Biochemist: Which surface does the binder cover? The target is a THUMP domain-containing protein from the TACK group, and the binder is a 64-residue minibinder.

The target sequence is: MLSDNRPGGREVPLEEFNLLVSTPRGREHDACSELWFLLGEVGDERAEVDVTPVKGLICAKTALDPFEVIKRFRQLLAERPEEFRLIQRVIPIERVVRTELNAIAEVARELALAKIPPGEKFRITVEKRHTQLGTMDIIKAAAEGIDRPVDLRNPQWIVLIEVVGALTGISVIRPDDIMSVPKERGKGKR

The starting binder is: DPDSRVRTVIEIVVRVNGRTIRVEIRRRGNIIFITVRADGRVIIRIFRNGVLIKTFNFPDPDDQ

Structural biologist: The site is a largely helical surface, with neighbouring loops and a little strand, that mixes aromatic and charged side chains. Every structure and binding effect we discuss is computed, and none is measured.

Biochemist: The first candidate carries R26Y, in the binder's second strand. What does the arginine touch, and what happens?

Structural biologist: The starting binder has no reliable placement, so I can't assign contacts to R26. With tyrosine, predicted affinity is higher, and this becomes the current lead. Y26 rests against target R85, plausibly because an aromatic ring suits an arginine neighbour better than another positive charge does.

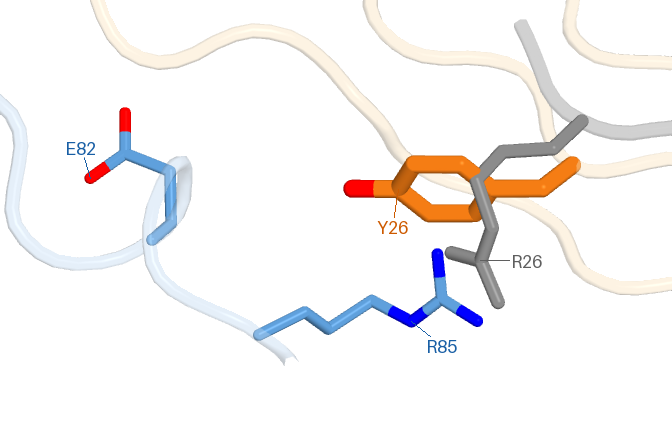
R26Y is shown with the old side chain in gray, the new one in orange, and target E82 and R85 in blue. The close-ups each come from a single predicted structure, whose polar contacts are dashed; the text counts only contacts that most of the models share.

Biochemist: Building on that, what about R28N with R45M?

Structural biologist: R28, in strand 2, lies against target F37 and forms a salt bridge with target E83. R45, in strand 4, has no consistent contact. Predicted binding is greatly reduced, and the binder loses its defined position. Asparagine's shorter, neutral side chain is a likely cause, though the two substitutions aren't separated.

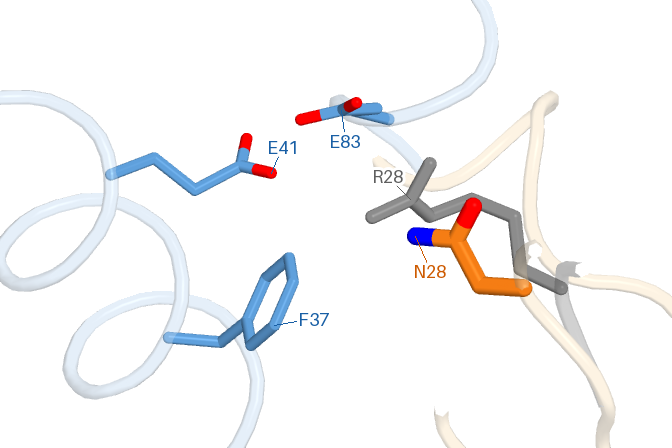
R28N is overlaid on the earlier design's pose, beside target F37, E41 and E83.

Biochemist: How do V42T and R48Y, both in strand 4, fare together?

Structural biologist: V42 sits against target H29, while R48 grazes target F37. The candidate comes out behind in the prediction. T42 still meets that histidine, but Y48 has no stable partner, and binder P61 loses its contact with target H29. Either added polarity at 42 or lost charge at 48 could be responsible.

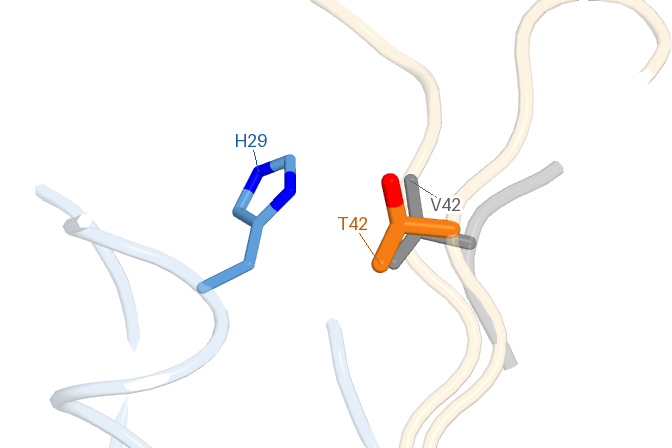
V42T is shown next to target H29.

Biochemist: And D1Q with R41H?

Structural biologist: Neither D1, at the binder's N-terminus, nor R41, in strand 4, holds a target contact. Predicted affinity is lower than the current lead's. The new residues make no lasting contact either, but binder R7 loses its packing and backbone hydrogen bond with target E82. Any link to the substitutions seems indirect.

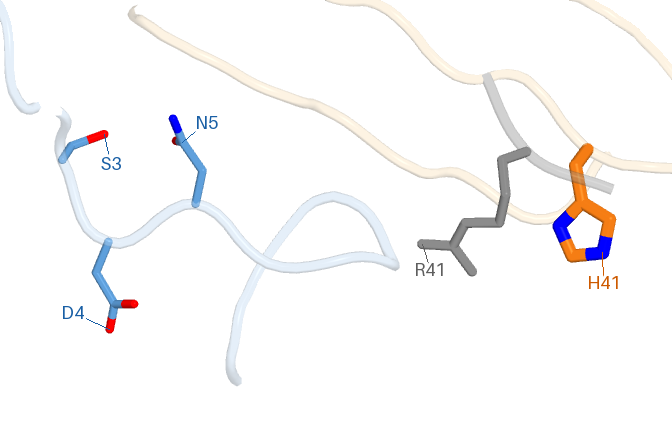
R41H appears with target S3, D4 and N5.

Biochemist: What does F33R do?

Structural biologist: F33, in strand 3, nestles against target S33 and F37. With arginine there, the candidate is predicted to bind far worse, and no dependable pose emerges. A charged, flexible side chain is probably a poor replacement for a ring packed against another ring.

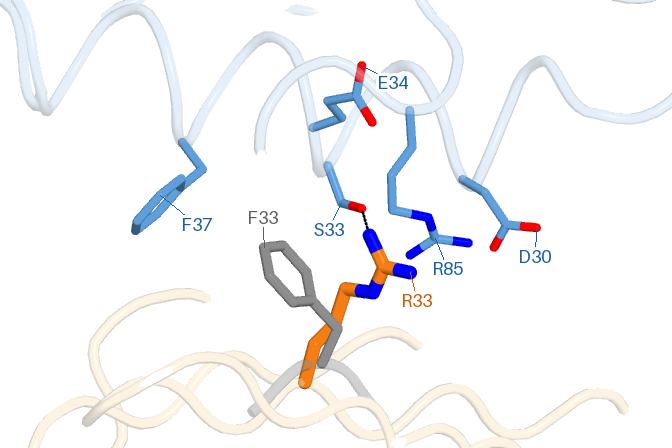
F33R is shown among target D30, S33, E34, F37 and R85.

Biochemist: What about R7H together with P59K?

Structural biologist: R7, in a loop, leans on target E82 and hydrogen-bonds to its backbone. P59, in strand 5, just brushes target H29. Predicted binding is essentially unchanged, so neither substitution is kept. H7 retains the packing without the hydrogen bond, and K59 skims target G9, E11 and H29. The effects may be small, or may cancel.

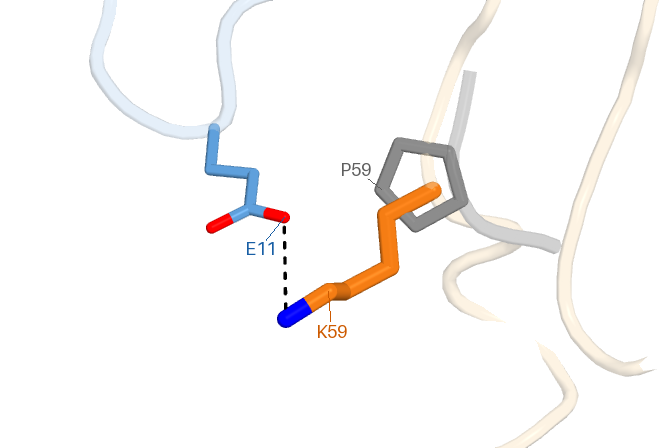
P59K is drawn with target E11.

Biochemist: How does I44H turn out?

Structural biologist: I44, in strand 4, presses against target H29 and S33. Predicted affinity is much lower with histidine, and the binder's placement becomes uncertain. I infer that this spot suits a branched, nonpolar side chain better than a flat, polar ring.

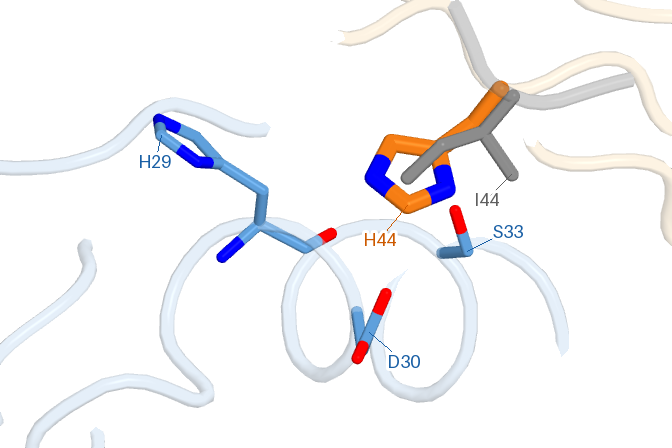
I44H is shown with target H29, D30 and S33.

Biochemist: And K54L, in strand 5?

Structural biologist: K54 lies along target W36. This candidate comes out far behind in the prediction, with no trustworthy pose. Lysine can lay its long chain across a tryptophan and offer its charge to the ring or to water. Leucine is shorter and uncharged, which may explain why extra hydrophobicity doesn't help.

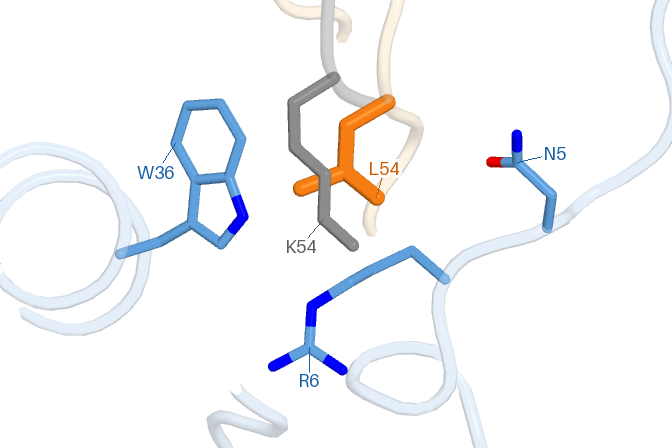
K54L appears beside target N5, R6 and W36.

Biochemist: What happens with V9P?

Structural biologist: V9, in strand 1, has no regular partner on the target. Predicted affinity is about the same, and the current lead stays. The binder shifts, P9 lightly touches target R85, and binder R7 lets go of target E82. The contacts don't explain why this balances out.

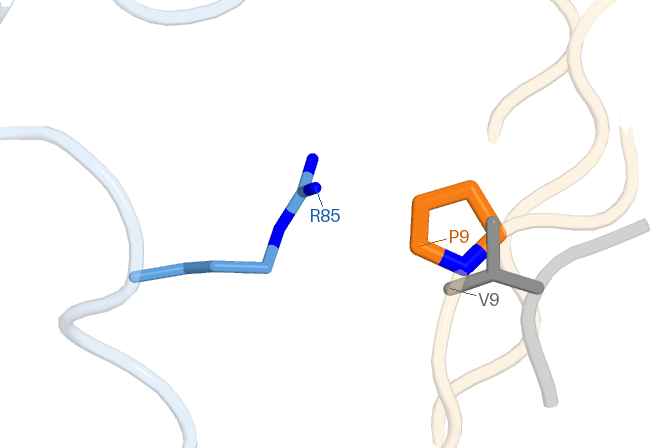
V9P is shown near target R85.

Biochemist: What about F58N?

Structural biologist: F58, in strand 5, covers target H29 and C32. Predicted binding is sharply reduced, and the binder can't be placed with confidence. Small, polar asparagine presumably cannot supply the broad packing surface of the ring.

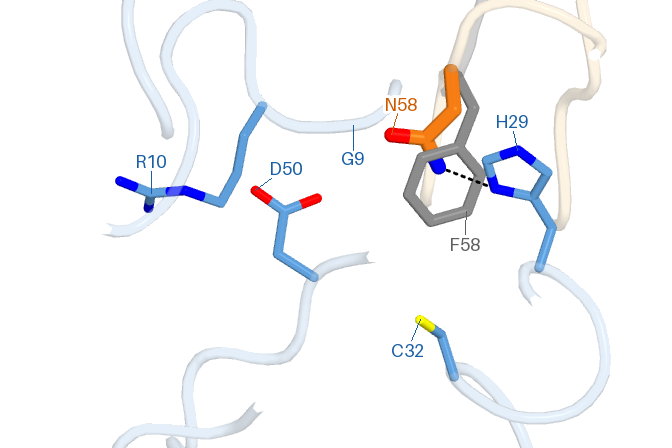
F58N is drawn among target G9, R10, H29, C32 and D50.

Biochemist: Suppose D1N is combined with F56V?

Structural biologist: D1 has no settled contact, whereas F56, in strand 5, fits against target C32, S33 and W36. The pair is predicted to bind much worse, leaving no clear pose. I suspect valine is too small to span that patch, but its effect isn't isolated from that of D1N.

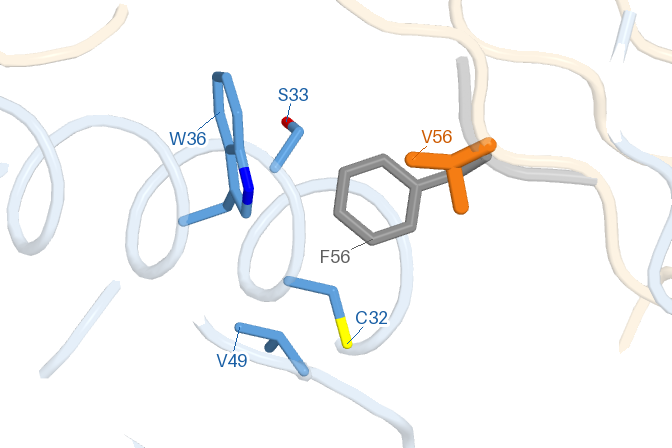
F56V is overlaid on the earlier design's pose, with target C32, S33, W36 and V49.

Biochemist: And K54V with F58N?

Structural biologist: In the current lead, K54 meets target W36, and F58 meets target H29 and C32. Predicted affinity is far lower, and the arrangement is unresolved. F58N already causes a large drop alone, so this says little about valine at 54.

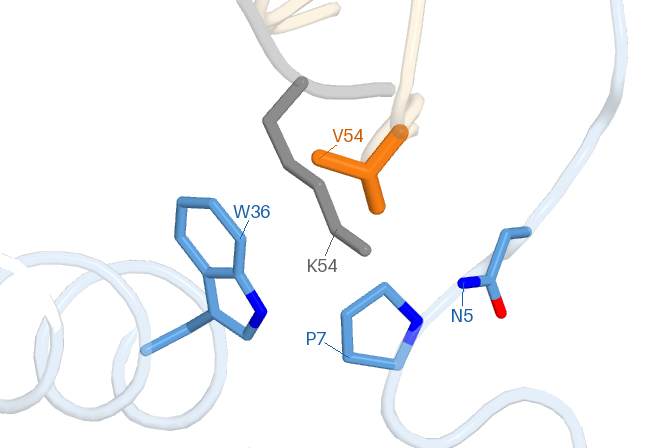
K54V is shown with target N5, P7 and W36.

Biochemist: Also in strand 5, how do I53F and N57K do?

Structural biologist: I53 rests on target W36, and N57 has no persistent contact. The candidate falls far behind in the prediction and has no reliable position. Phenylalanine might crowd the tryptophan, although the added lysine could also matter.

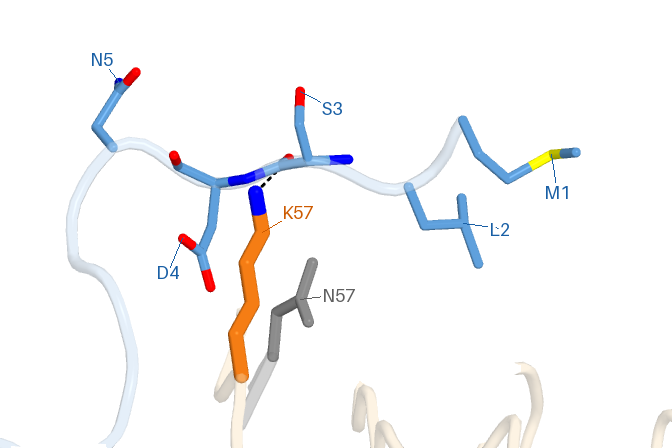
N57K appears with target M1, L2, S3, D4 and N5.

Biochemist: What comes of R7W with R41V?

Structural biologist: R7 has its packing and backbone hydrogen bond with target E82, while R41 has no steady partner. Predicted binding is greatly improved, so both substitutions join R26Y in the current lead. W7 keeps the hydrogen bond and lies against target R85, and V41 remains unengaged. The pose shifts: binder R5 now packs against target R80 and E82 and hydrogen-bonds to the backbone of target E79, while binder P61 leaves target H29. A second ring beside target R85 and a better-seated loop are plausible reasons, but neither substitution can take sole credit.

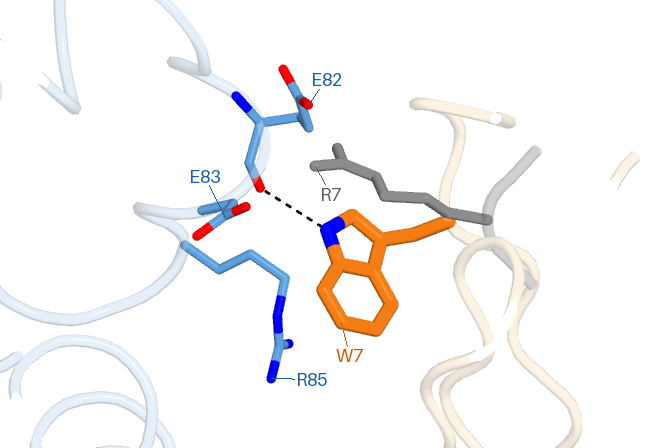
R7W is shown beside target E82, E83 and R85.

Biochemist: From that design, what does I31V do?

Structural biologist: I31, in strand 3, contacts target F37. With valine, predicted affinity is much lower. V31 still reaches the same ring, and binder P61 regains target H29, but binder R5 loses its packing against target R80. Removing one methyl group may alter how the binder sits, though the contacts hardly explain so large an effect.

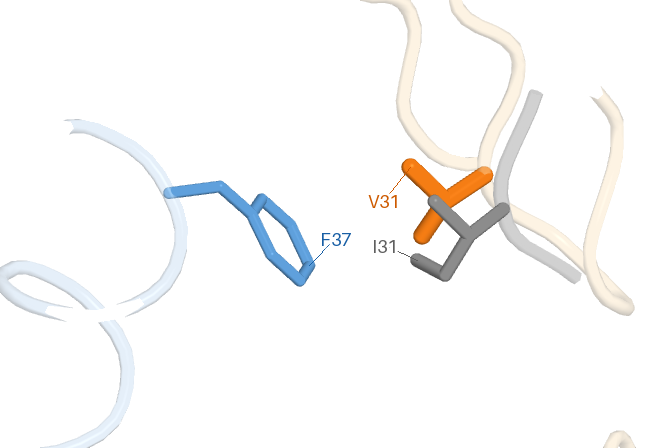
I31V is drawn next to target F37.

Biochemist: And T35Y, along the same strand?

Structural biologist: T35 hydrogen-bonds to target D30. The candidate is predicted to bind worse than the current lead. Y35 packs against target D30 and hydrogen-bonds to target S33 and R85 instead. Those new contacts may not repay the loss of the original bond or the cost of fitting a bulky ring.

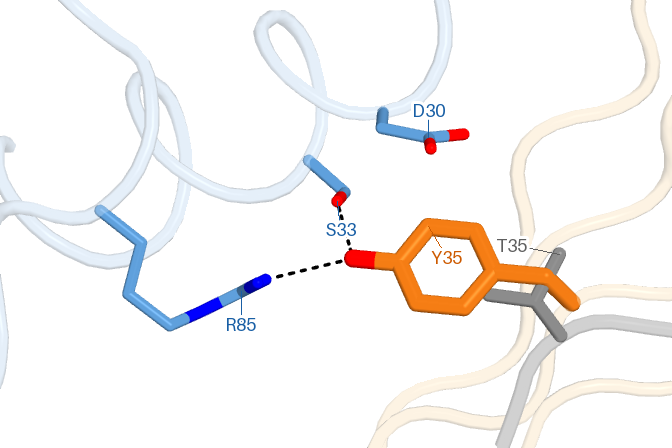
T35Y appears with target D30, S33 and R85.

Biochemist: What about F33I?

Structural biologist: F33 sits against target S33 and F37. Predicted binding is strongly reduced, with no well-defined pose. Since both arginine and isoleucine fare badly here, the position seems to need phenylalanine's size and flat shape as well as its hydrophobicity.

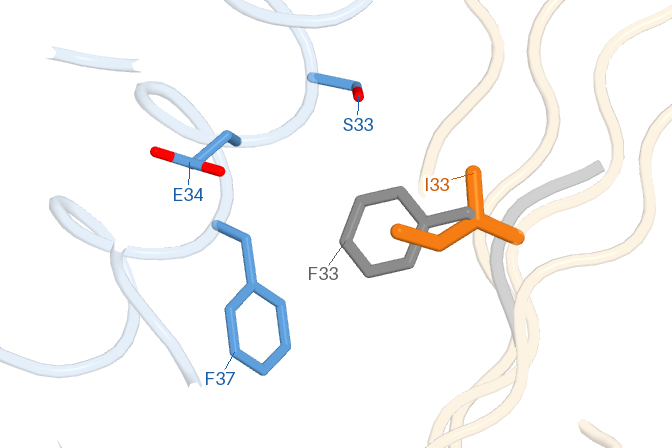
F33I is shown with target S33, E34 and F37.

Biochemist: How does Y26W compare?

Structural biologist: Y26 leans against target R85. Tryptophan comes out ahead in the prediction, making this candidate the current lead. W26 keeps that contact, and binder E24 gains a salt bridge with target R27. The larger ring probably offers the arginine a broader face, and the new charge pair may contribute.

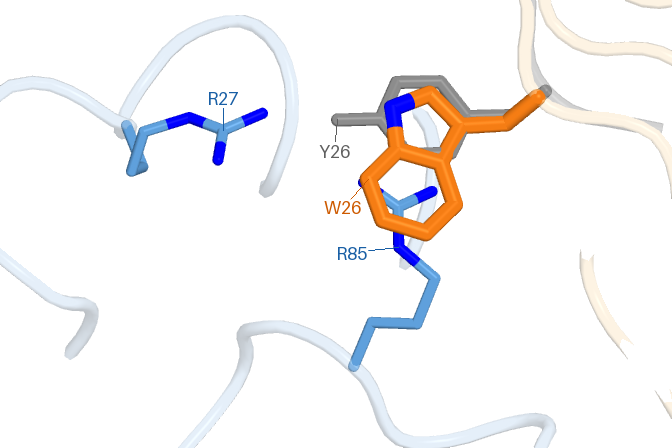
Y26W is drawn with target R27 and R85.

Biochemist: Which design is best overall?

Structural biologist: That one, which differs from the start by R7W, R26W and R41V. Its predicted affinity is far higher than the starting binder's, and its interface is modelled with confidence.

Its sequence is: DPDSRVWTVIEIVVRVNGRTIRVEIWRRGNIIFITVRADGVVIIRIFRNGVLIKTFNFPDPDDQ

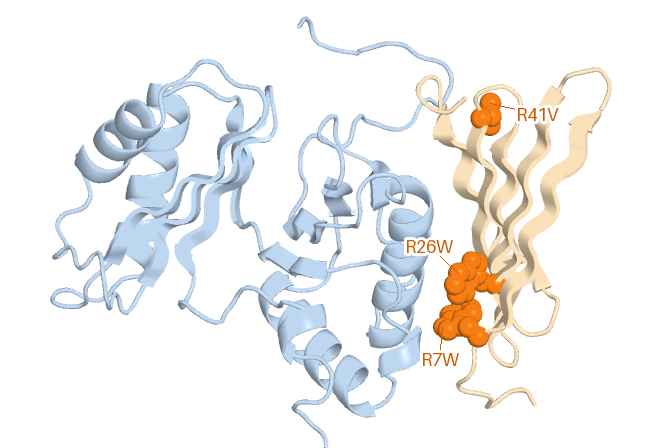
The whole final complex shows the target in pale blue and the binder in pale orange, with side chains that differ from the start as orange spheres.

Biochemist: So what does this target want from a binder?

Structural biologist: The predictions favor a mostly nonpolar sheet face over the target helix bearing H29, C32, S33, W36 and F37. On the binder, that means phenylalanine at 33 and 58, isoleucine at 31 and 44, and lysine at 54, each supported by a single substitution. V42, I53 and F56 belong to the same face, though they change only in paired substitutions, and the case for I46 rests on its contacts alone.

Beside target R85, they favor large aromatic rings: tryptophan at binder position 26 and probably at 7, where the loop also hydrogen-bonds to the target backbone through R5 and W7. Around the core, they favor matched polar partners. Binder T35 hydrogen-bonds to target D30, and binder E24, R28, R37 and R48 form salt bridges with target R27, E83, D30 and E41, respectively, although the value of each bridge isn't isolated.

They disfavor shrinking the packing residues or making them polar, replacing the lysine beside target W36 with leucine, and putting a bulky ring at binder position 35, even when it appears to add contacts.